Interviewer: The target is U6 snRNA-associated Sm-like protein LSm1 from Tremellomycetes.

Target sequence: MDALIPFTTSGSLVDLVDKKVLVVLRDGRKLIGVLRSYDQFANFLLESTVERLYNGFEFADIDIGVLLIRGENVVALGEIDLIAEDEIPLRQIPLDEMRAKLAEVEVSYNVKD

Starting antibody Fv: VH: QVQLVQSGAEVKKPGSSVKVSCKASGYEFSDYATHWVRQAPGQGLEWIGYIFPLLDHTEYNQKFKDKATITADESTNTAYMELSSLRSEDTAVYYCARNPPPFVYWGQGTLVTVSS VL: DIQMTQSPSTLSASVGDRVTITCSASSSLKYIHWYQQKPGKAPKLLIYTTSNLQSGVPARFSGSGSGTEFTLTISSLQPDDFATYYCHQSRSLPWTFGQGTKVEVK

This is the structural model for those sequences.
């Protein structure tokens, strides 16, 4: 059990326009992009958006581009501190390597019957 | 099937304007960005800008901000780009492209020729 | 604006040759994309996010790189591969392309 409850700060969307943000979706995907626009229905427009996959201290990005995010799918939204991001000891790896590693973890988990 | 069909070639005089269309089918047009990219004869690709119809949001390459106006009509699933005050250096093929994903789906291109 | 500079601008090669094209960015990038274009046609996405083959692209194409230096490699050039190739960054507006590399028959 974790933070499945979306958390937002009141007025935070206005403060996040033109900022690099992390969005966590209900299905667990993590999106990073620049918030450009939103509407009264909490639809968001992210620009230069990637989906970021993590495995321990490794990550890989899937380029998406300009993406509509429906607010009903958002669990968390927060600004990424660009300086702190550069100081995090994460290593970028190729996407196909990441997909292979994530498939290995899933297979090991399932074979345990 | 995702498809982008552009309007036909145009021959224009300097000082006039032209409006190029890009009709989308096979997807929810308003939920995707439509980008415009140009290619002058014998030259490379230049990104012009995009429109995101659902939110009526546009972004422009500063180089083209006073040249191009990008609009969309959601009722006809059509994006438009108007080029104003045409000059001979505006002669190019103009493409539309959908995102996401990174540019997989392109229109066939529209040649705009500006000559006196 | 992030300038993308390709090398070489033109490359003469024969079928079967190993072809390498480089793309240099004026700022550090996490990834880039590669397109192929033939005369009279729209660009075709070959490789996205530096190293991932787009569906339907032959395995002789590969991409690599990081930071400011990226490469596209054709391991054994085929007749269908004579075309112009562009790198592309979509990290920062304005999105920018390299100037192109024309691969032509020797």
């Amino acid at each position: 059990m974790d933070a499945l409850i979306p958390f937002t700060t009141s007025g935070s969307l206005v403060d996040l326009v033109d900022k690099k943000v992390l969005v966590v979706l209900r299905d667990g995907r993590k999106l990073i992009g620049v918030l450009r626009s939103y509407d009264q229905f909490a639809n968001f427009l992210l620009e230069s958006t990637v989906e970021r996959l993590y495995n321990g201290f490794e990550f890989a990005d899937i380029d998406i581009g300009v993406l509509l995010i429906r607010g009903e799918n958002v669990v968390a939204l927060g600004e990424i501190d660009l300086i702190a991001e550069d100081e995090i000891p994460l290593r970028q790896i190729p996407l196909d390597e990441m997909r292979a590693k994530l498939a290995e973890v899933e297979v090991s988990y399932n074979v345990k019957d | 099937q995702v498809q982008l069909v552009q309007s036909g070639a145009e021959v224009k005089k300097p000082g006039s304007s032209v409006k190029v269309s890009c009709k989308a089918s096979g997807y929810e047009f308003s939920d995707y960005a439509t980008h415009w990219v140009r290619q002058a004869p014998g030259q490379g690709l230049e990104w012009i800008g995009y429109i995101f119809p659902l939110l009526d949001h546009t972004e422009y390459n500063q180089k083209f901000k006073d040249k191009a106006t990008i609009t969309a009509d959601e009722s006809t699933n059509t994006a438009y780009m108007e080029l104003s005050s045409l000059r001979s250096e505006d002669t190019a093929v103009y493409y539309c492209a959908r995102n996401p994903p990174p540019f997989v789906y392109w229109g066939q291109g529209t040649l705009v020729t500006v000559s006196s | 604006d992030i300038q993308m500079t390709q090398s070489p601008s033109t490359l003469s090669a024969s079928v079967g040759d190993r072809v390498t094209i480089t793309c240099s960015a004026s700022s550090s990038l996490k990834y880039i994309h590669w397109y192929q274009q033939k005369p009279g046609k729209a660009p075709k996405l070959l490789i996205y996010t530096t190293s991932n083959l787009q569906s339907g692209v032959p395995a002789r194409f590969s991409g690599s790189g990081s930071g400011t230096e990226f490469t596209l490699t054709i391991s054994s050039l085929q007749p269908d591969d004579f075309a112009t190739y562009y790198c592309h960054q979509s990290r920062s507006l304005p999105w920018t392309f390299g100037q192109g590399t024309k691969v032509e028959v020797k």

Designer: None of these binders has been made or tested, so every structure and outcome is a prediction.

Interviewer: Residues are numbered sequentially along each chain, with H: and L: marking the antibody's heavy and light chains and no prefix on the target's. What happens with H:Leu55Glu and L:Tyr31Asp?

Designer: The pair is strongly disfavored by the calculation. H:Leu55, in CDR-H2, rests against the target's Asp39, Phe44 and Leu45, while L:Tyr31, in CDR-L1, touches Val50 and hydrogen-bonds to Asp63. The variant has no reliable pose. Each replacement puts a negative charge near an aspartate, so repulsion is plausible at either site.

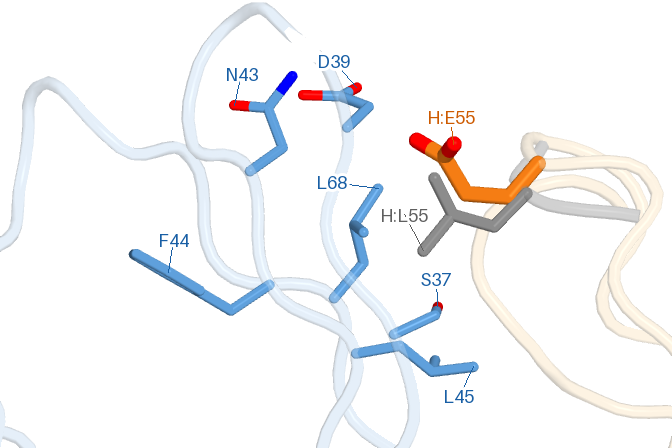
H:Leu55Glu near target Asp39, Phe44 and Leu45, with the old side chain gray, the new one orange and target residues blue. Dashes in these pictures mark polar contacts in a single prediction; the discussion ignores those that don't recur across predictions.

Interviewer: What about H:Phe52Tyr with H:Pro100Thr?

Designer: That is computed to be highly unfavorable. H:Phe52 lies against Leu45 and Leu68, and H:Pro100, in CDR-H3, against Ile64. Afterward the complex cannot be placed with confidence. A hydroxyl may suit those leucines poorly, or losing proline may loosen the loop.

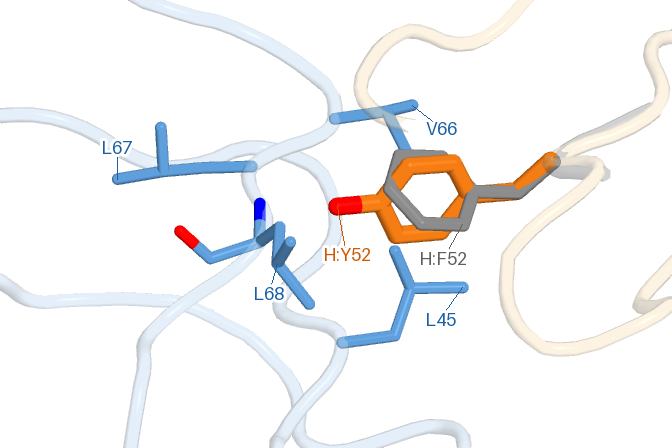
H:Phe52Tyr overlaid on the earlier pose, with target Leu45, Val66 and Leu68.

Interviewer: And H:Tyr50Lys on its own?

Designer: The calculation strongly disfavors it, and no dependable pose emerges. The CDR-H2 tyrosine hydrogen-bonds to Glu47 and lies against both that residue and Val66. Lysine could in principle pair with the glutamate, but it probably cannot replace the ring's broad packing surface.

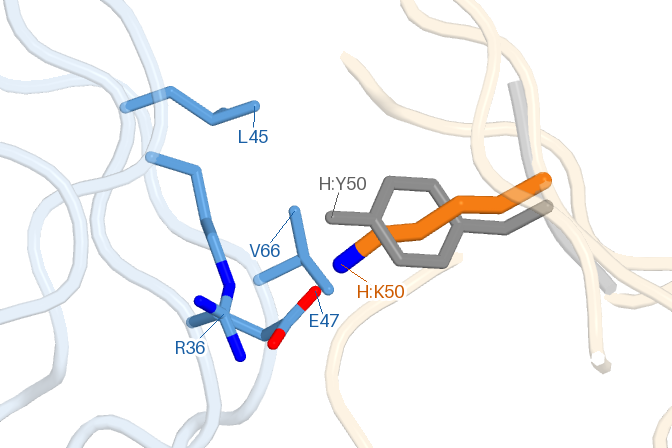
H:Tyr50Lys overlaid on the earlier pose, with target Glu47 and Val66.

Interviewer: The next round combines H:Leu55Glu, H:Glu59Arg and L:Leu93Gly. How does it fare?

Designer: It comes out as very unfavorable, with the binding arrangement uncertain. Arginine might relieve the repulsion between H:Glu59 and Glu47, but glycine removes the CDR-L3 side chain touching Glu47, and H:Glu55 again brings acid toward Asp39. The arginine's own effect stays unknown.

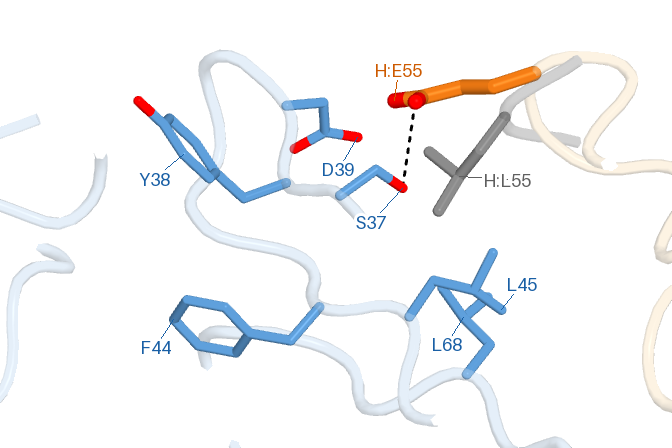
H:Leu55Glu with target Asp39, Phe44 and Leu45.

Interviewer: What comes of H:His57Tyr and L:Arg91Gln?

Designer: They are favored by the calculation and become the running best. H:Tyr57 covers Arg36, Ser37 and Leu45, as histidine did, with a larger ring. L:Gln91 keeps the backbone hydrogen bond to Ser48 while removing a positive charge near Lys20. Nearby, L:Thr49 gains contact with Leu95, and L:Ser51 hydrogen-bonds to Asp96. Better packing or less repulsion could each be responsible.

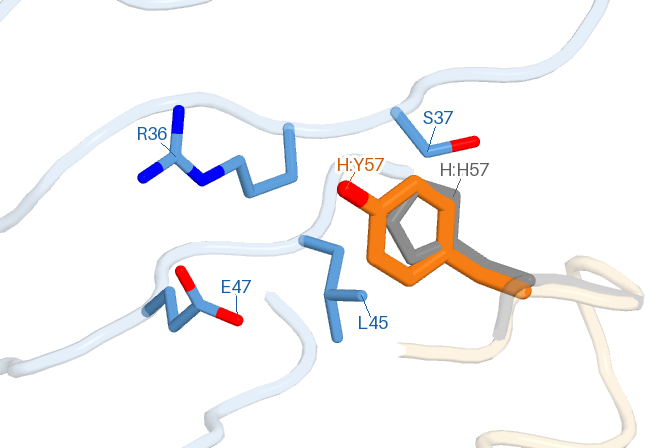
H:His57Tyr with target Arg36, Ser37 and Leu45.

Interviewer: Building on that, what does H:Pro101Gln do?

Designer: It is computed to be strongly unfavorable. The proline only grazes Ile64, and glutamine only grazes Asp63 and Ile64. However, H:Asn99 loses its hydrogen bond to the Val66 backbone and H:Pro102 leaves Ile64, although L:Trp95 gains contact with Val66. I infer that this proline shapes CDR-H3 so its neighbors can reach the target.

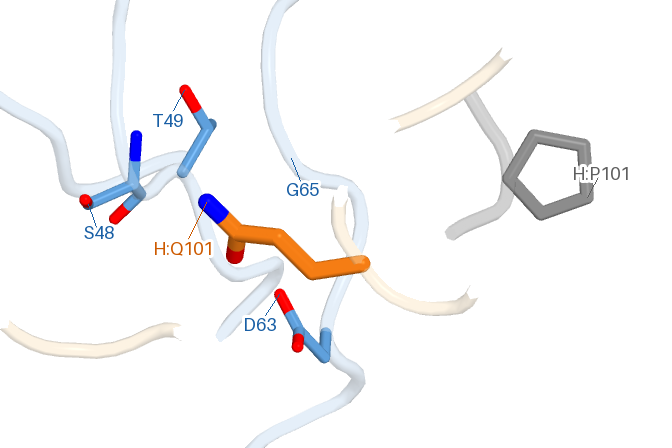
H:Pro101Gln, with the earlier binder overlaid on the new pose, near target Asp63 and Gly65.

Interviewer: How about H:Leu55Thr alone?

Designer: Threonine is heavily disfavored, leaving no trustworthy pose. Leucine reaches Ser37, Asp39, Phe44 and Leu45 in the running best. A shorter, more polar side chain probably leaves that patch uncovered, so this position is sensitive even without an added charge.

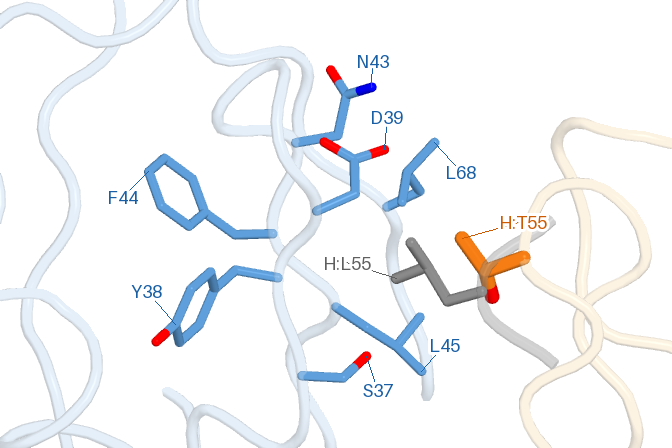
H:Leu55Thr with target Ser37, Asp39, Phe44 and Leu45.

Interviewer: What is the result for H:Asn99Asp?

Designer: It is computed to be favorable and joins the running best. Asparagine touched Gly65 and hydrogen-bonded to the backbones of Ile64 and Val66. Aspartate keeps only the Val66 bond and nestles against Gly65 and Val66. H:Pro102 shifts from Asp63 to Gly65, and L:Ser90 gains a backbone hydrogen bond to Ser48, while the bonds from L:Tyr31 to Asp63 and L:Tyr48 to Arg99 disappear. A carboxylate is a good acceptor for a backbone NH, but these mixed changes don't clearly explain the gain.

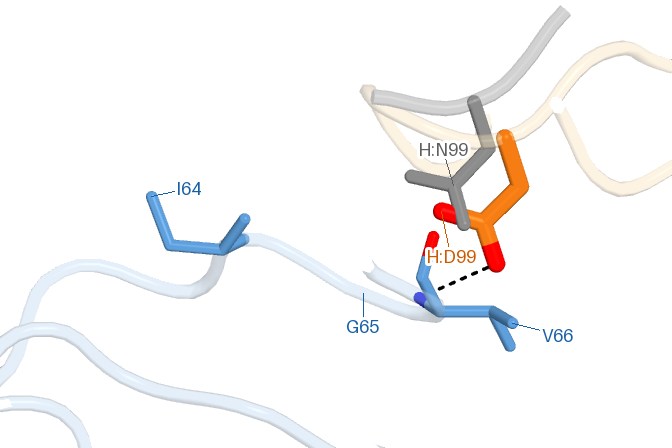
H:Asn99Asp with target Ile64, Gly65 and Val66.

Interviewer: And H:Leu55Met together with L:Leu93Ile?

Designer: The pair is computed to be about neutral, so the running best stands. Methionine keeps leucine's contacts and extends to Tyr38, Asn43, Phe44 and Leu68, whereas isoleucine merely brushes Arg36 and Glu47, where leucine sat against Glu47. The effects may cancel, or both may be small. A flexible hydrophobic side chain seems tolerated at H:55.

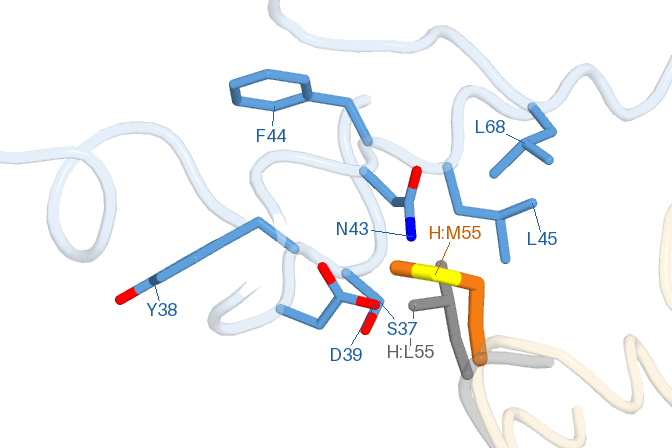
H:Leu55Met with target Tyr38, Asn43, Phe44 and Leu68.

Interviewer: What happens with H:Leu55Phe, H:Pro100Leu and L:Ser51Ile?

Designer: The calculation strongly disfavors the trio and settles on no convincing complex. A rigid ring may not fit against Ser37, Asp39 and Leu45, and replacing the proline beside Ile64 may reshape CDR-H3. L:Ser51 has only glancing contact with Pro94 and Asp96. No single replacement can be blamed.

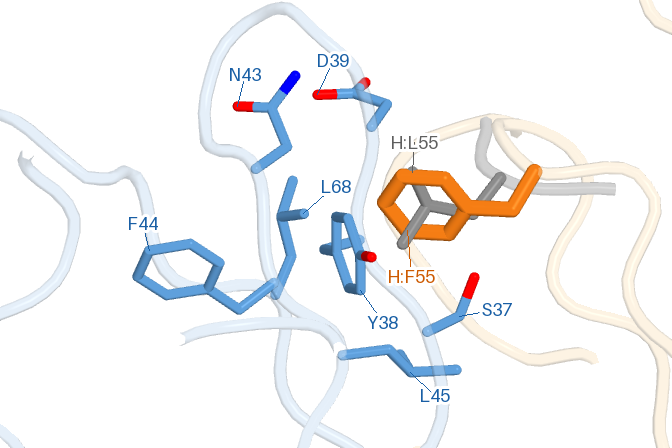
H:Leu55Phe overlaid on the earlier pose, with target Ser37, Asp39 and Leu45.

Interviewer: How do L:Tyr31Lys and L:Trp95Thr fare?

Designer: They are disfavored by the calculation. Lysine forms a salt bridge with Asp63 but gives up tyrosine's contact with Val50. Tryptophan lightly touched Glu47, Ser48 and Val66, whereas threonine makes no lasting contact, and H:Pro102 comes away from Ile64. The new charge pair apparently cannot offset losing two aromatic side chains.

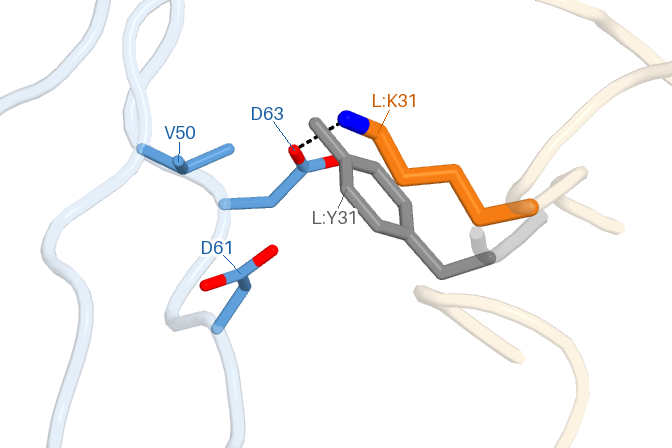
L:Tyr31Lys with target Val50, Asp61 and Asp63.

Interviewer: What about H:Tyr50His with H:Tyr57Asp?

Designer: That combination is computed to be very unfavorable, and its pose is unreliable. Histidine may be too short to bond to Glu47 while covering Val66. Aspartate, despite the nearby Arg36, offers little to replace a ring lying across Ser37 and Leu45.

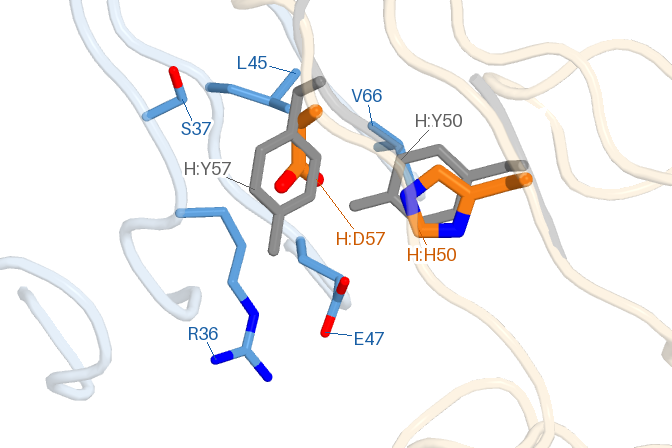
H:Tyr50His and H:Tyr57Asp overlaid on the earlier pose, with target Arg36, Leu45, Glu47 and Val66.

Interviewer: This round has H:Phe52Leu, H:Leu54Phe and L:Ser90Arg. What is the outcome?

Designer: The calculation favors them, and all three enter the running best. H:Leu52 still meets Leu45 and Leu68. H:Phe54 extends beyond Leu68 to Asn43 and Arg70, and H:Leu55 adds Phe44 and Leu68. L:Arg90 turns serine's hydrogen bond with Asp63 into a salt bridge and keeps the backbone bond to Ser48. Meanwhile L:Tyr31 leaves Val50 and Asp63 to hydrogen-bond with Asp61, and L:His33 loses its bond to Asp63. Both wider hydrophobic coverage and charge pairing could contribute.

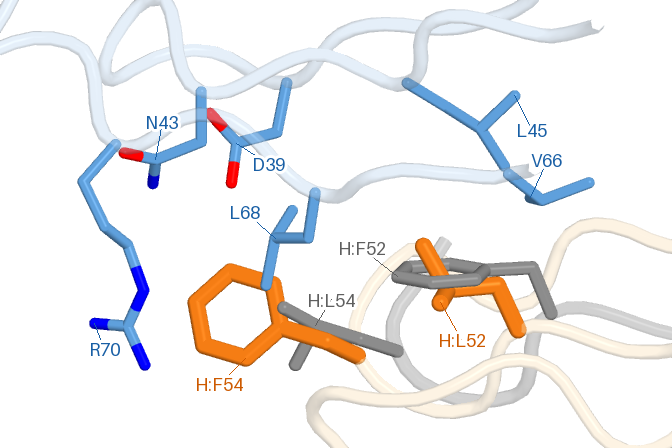
H:Phe52Leu and H:Leu54Phe with target Asn43, Leu45, Leu68 and Arg70.

Interviewer: And H:Leu55Gln with H:Tyr57Gln?

Designer: Together they are sharply disfavored, with no credible placement on the target. The old side chains both cover Ser37 and Leu45, and leucine also reaches Phe44 and Leu68. Two polar amides are probably a poor match for that largely hydrophobic surface.

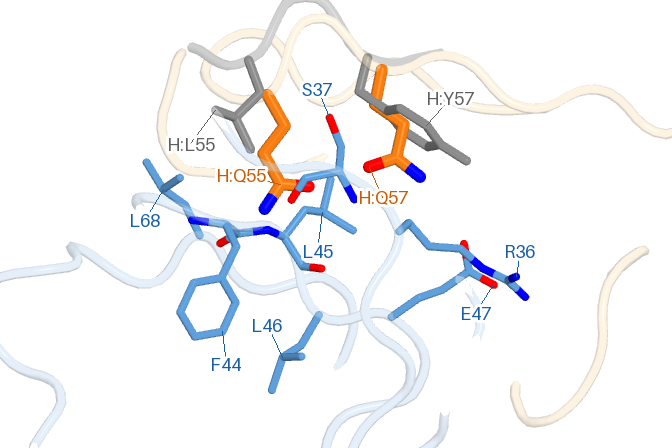
H:Leu55Gln and H:Tyr57Gln overlaid on the earlier pose, with target Arg36, Ser37, Phe44 and Leu45.

Interviewer: What do H:Tyr50Val, L:Arg90His and L:Gln91Leu give?

Designer: A strongly unfavorable computed result, without a well-defined complex. Valine cannot make tyrosine's hydrogen bond to Glu47, and histidine, shorter and mostly neutral, is unlikely to keep the Asp63 salt bridge. L:Gln91 makes only faint contact with Ser48, so the other replacements are likelier causes.

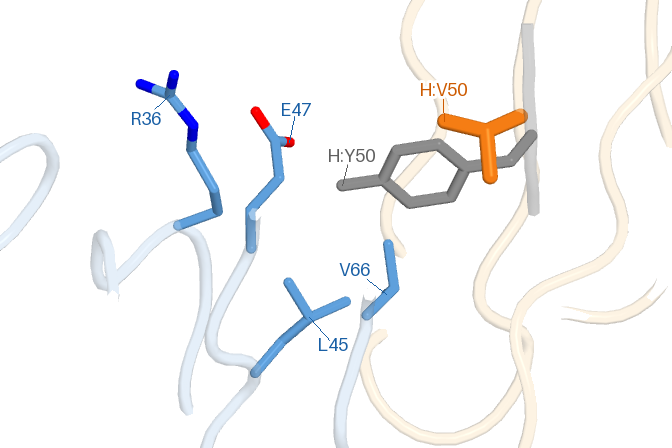
H:Tyr50Val overlaid on the earlier pose, with target Glu47 and Val66.

Interviewer: Which design is best overall?

Designer: The one carrying H:Phe52Leu, H:Leu54Phe, H:His57Tyr, H:Asn99Asp, L:Ser90Arg and L:Arg91Gln. It is strongly favored over the start, with a confidently predicted interface.

Its sequence: VH: QVQLVQSGAEVKKPGSSVKVSCKASGYEFSDYATHWVRQAPGQGLEWIGYILPFLDYTEYNQKFKDKATITADESTNTAYMELSSLRSEDTAVYYCARDPPPFVYWGQGTLVTVSS VL: DIQMTQSPSTLSASVGDRVTITCSASSSLKYIHWYQQKPGKAPKLLIYTTSNLQSGVPARFSGSGSGTEFTLTISSLQPDDFATYYCHQRQSLPWTFGQGTKVEVK

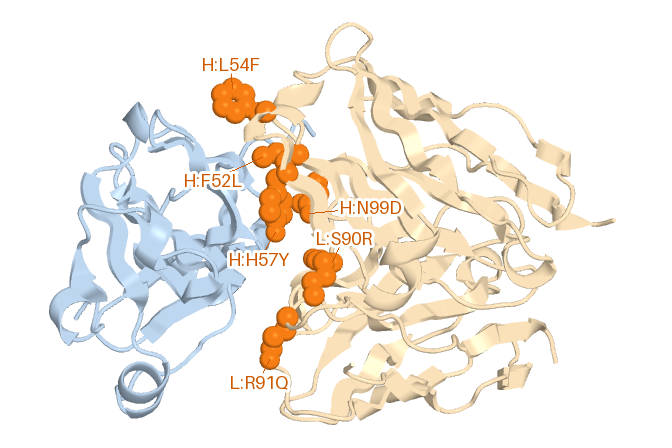
The whole final complex, with the target pale blue, the binder pale orange and side chains that differ from the start as orange spheres.

Interviewer: So what does this target want from a binder?

Designer: The predictions favor hydrophobic coverage of the strand surface around Phe44, Leu45, Val66 and Leu68. That means leucine, or perhaps methionine, at H:55, and tyrosine at H:50, which also bonds to Glu47. Leucine at H:52 and aromatic rings at H:54 and H:57 complete the patch, though they arrived in combinations.

Around it, the favored design pairs H:Asp31 with Arg70, H:Asp99 with the Val66 backbone and L:Arg90 with Asp63. The predictions also favor keeping H:Pro101, and probably H:Pro100, L:Tyr31 and L:Trp95. They argue against polar or acidic side chains at H:55, and against trading an aromatic ring for a charge merely because an opposite charge lies nearby.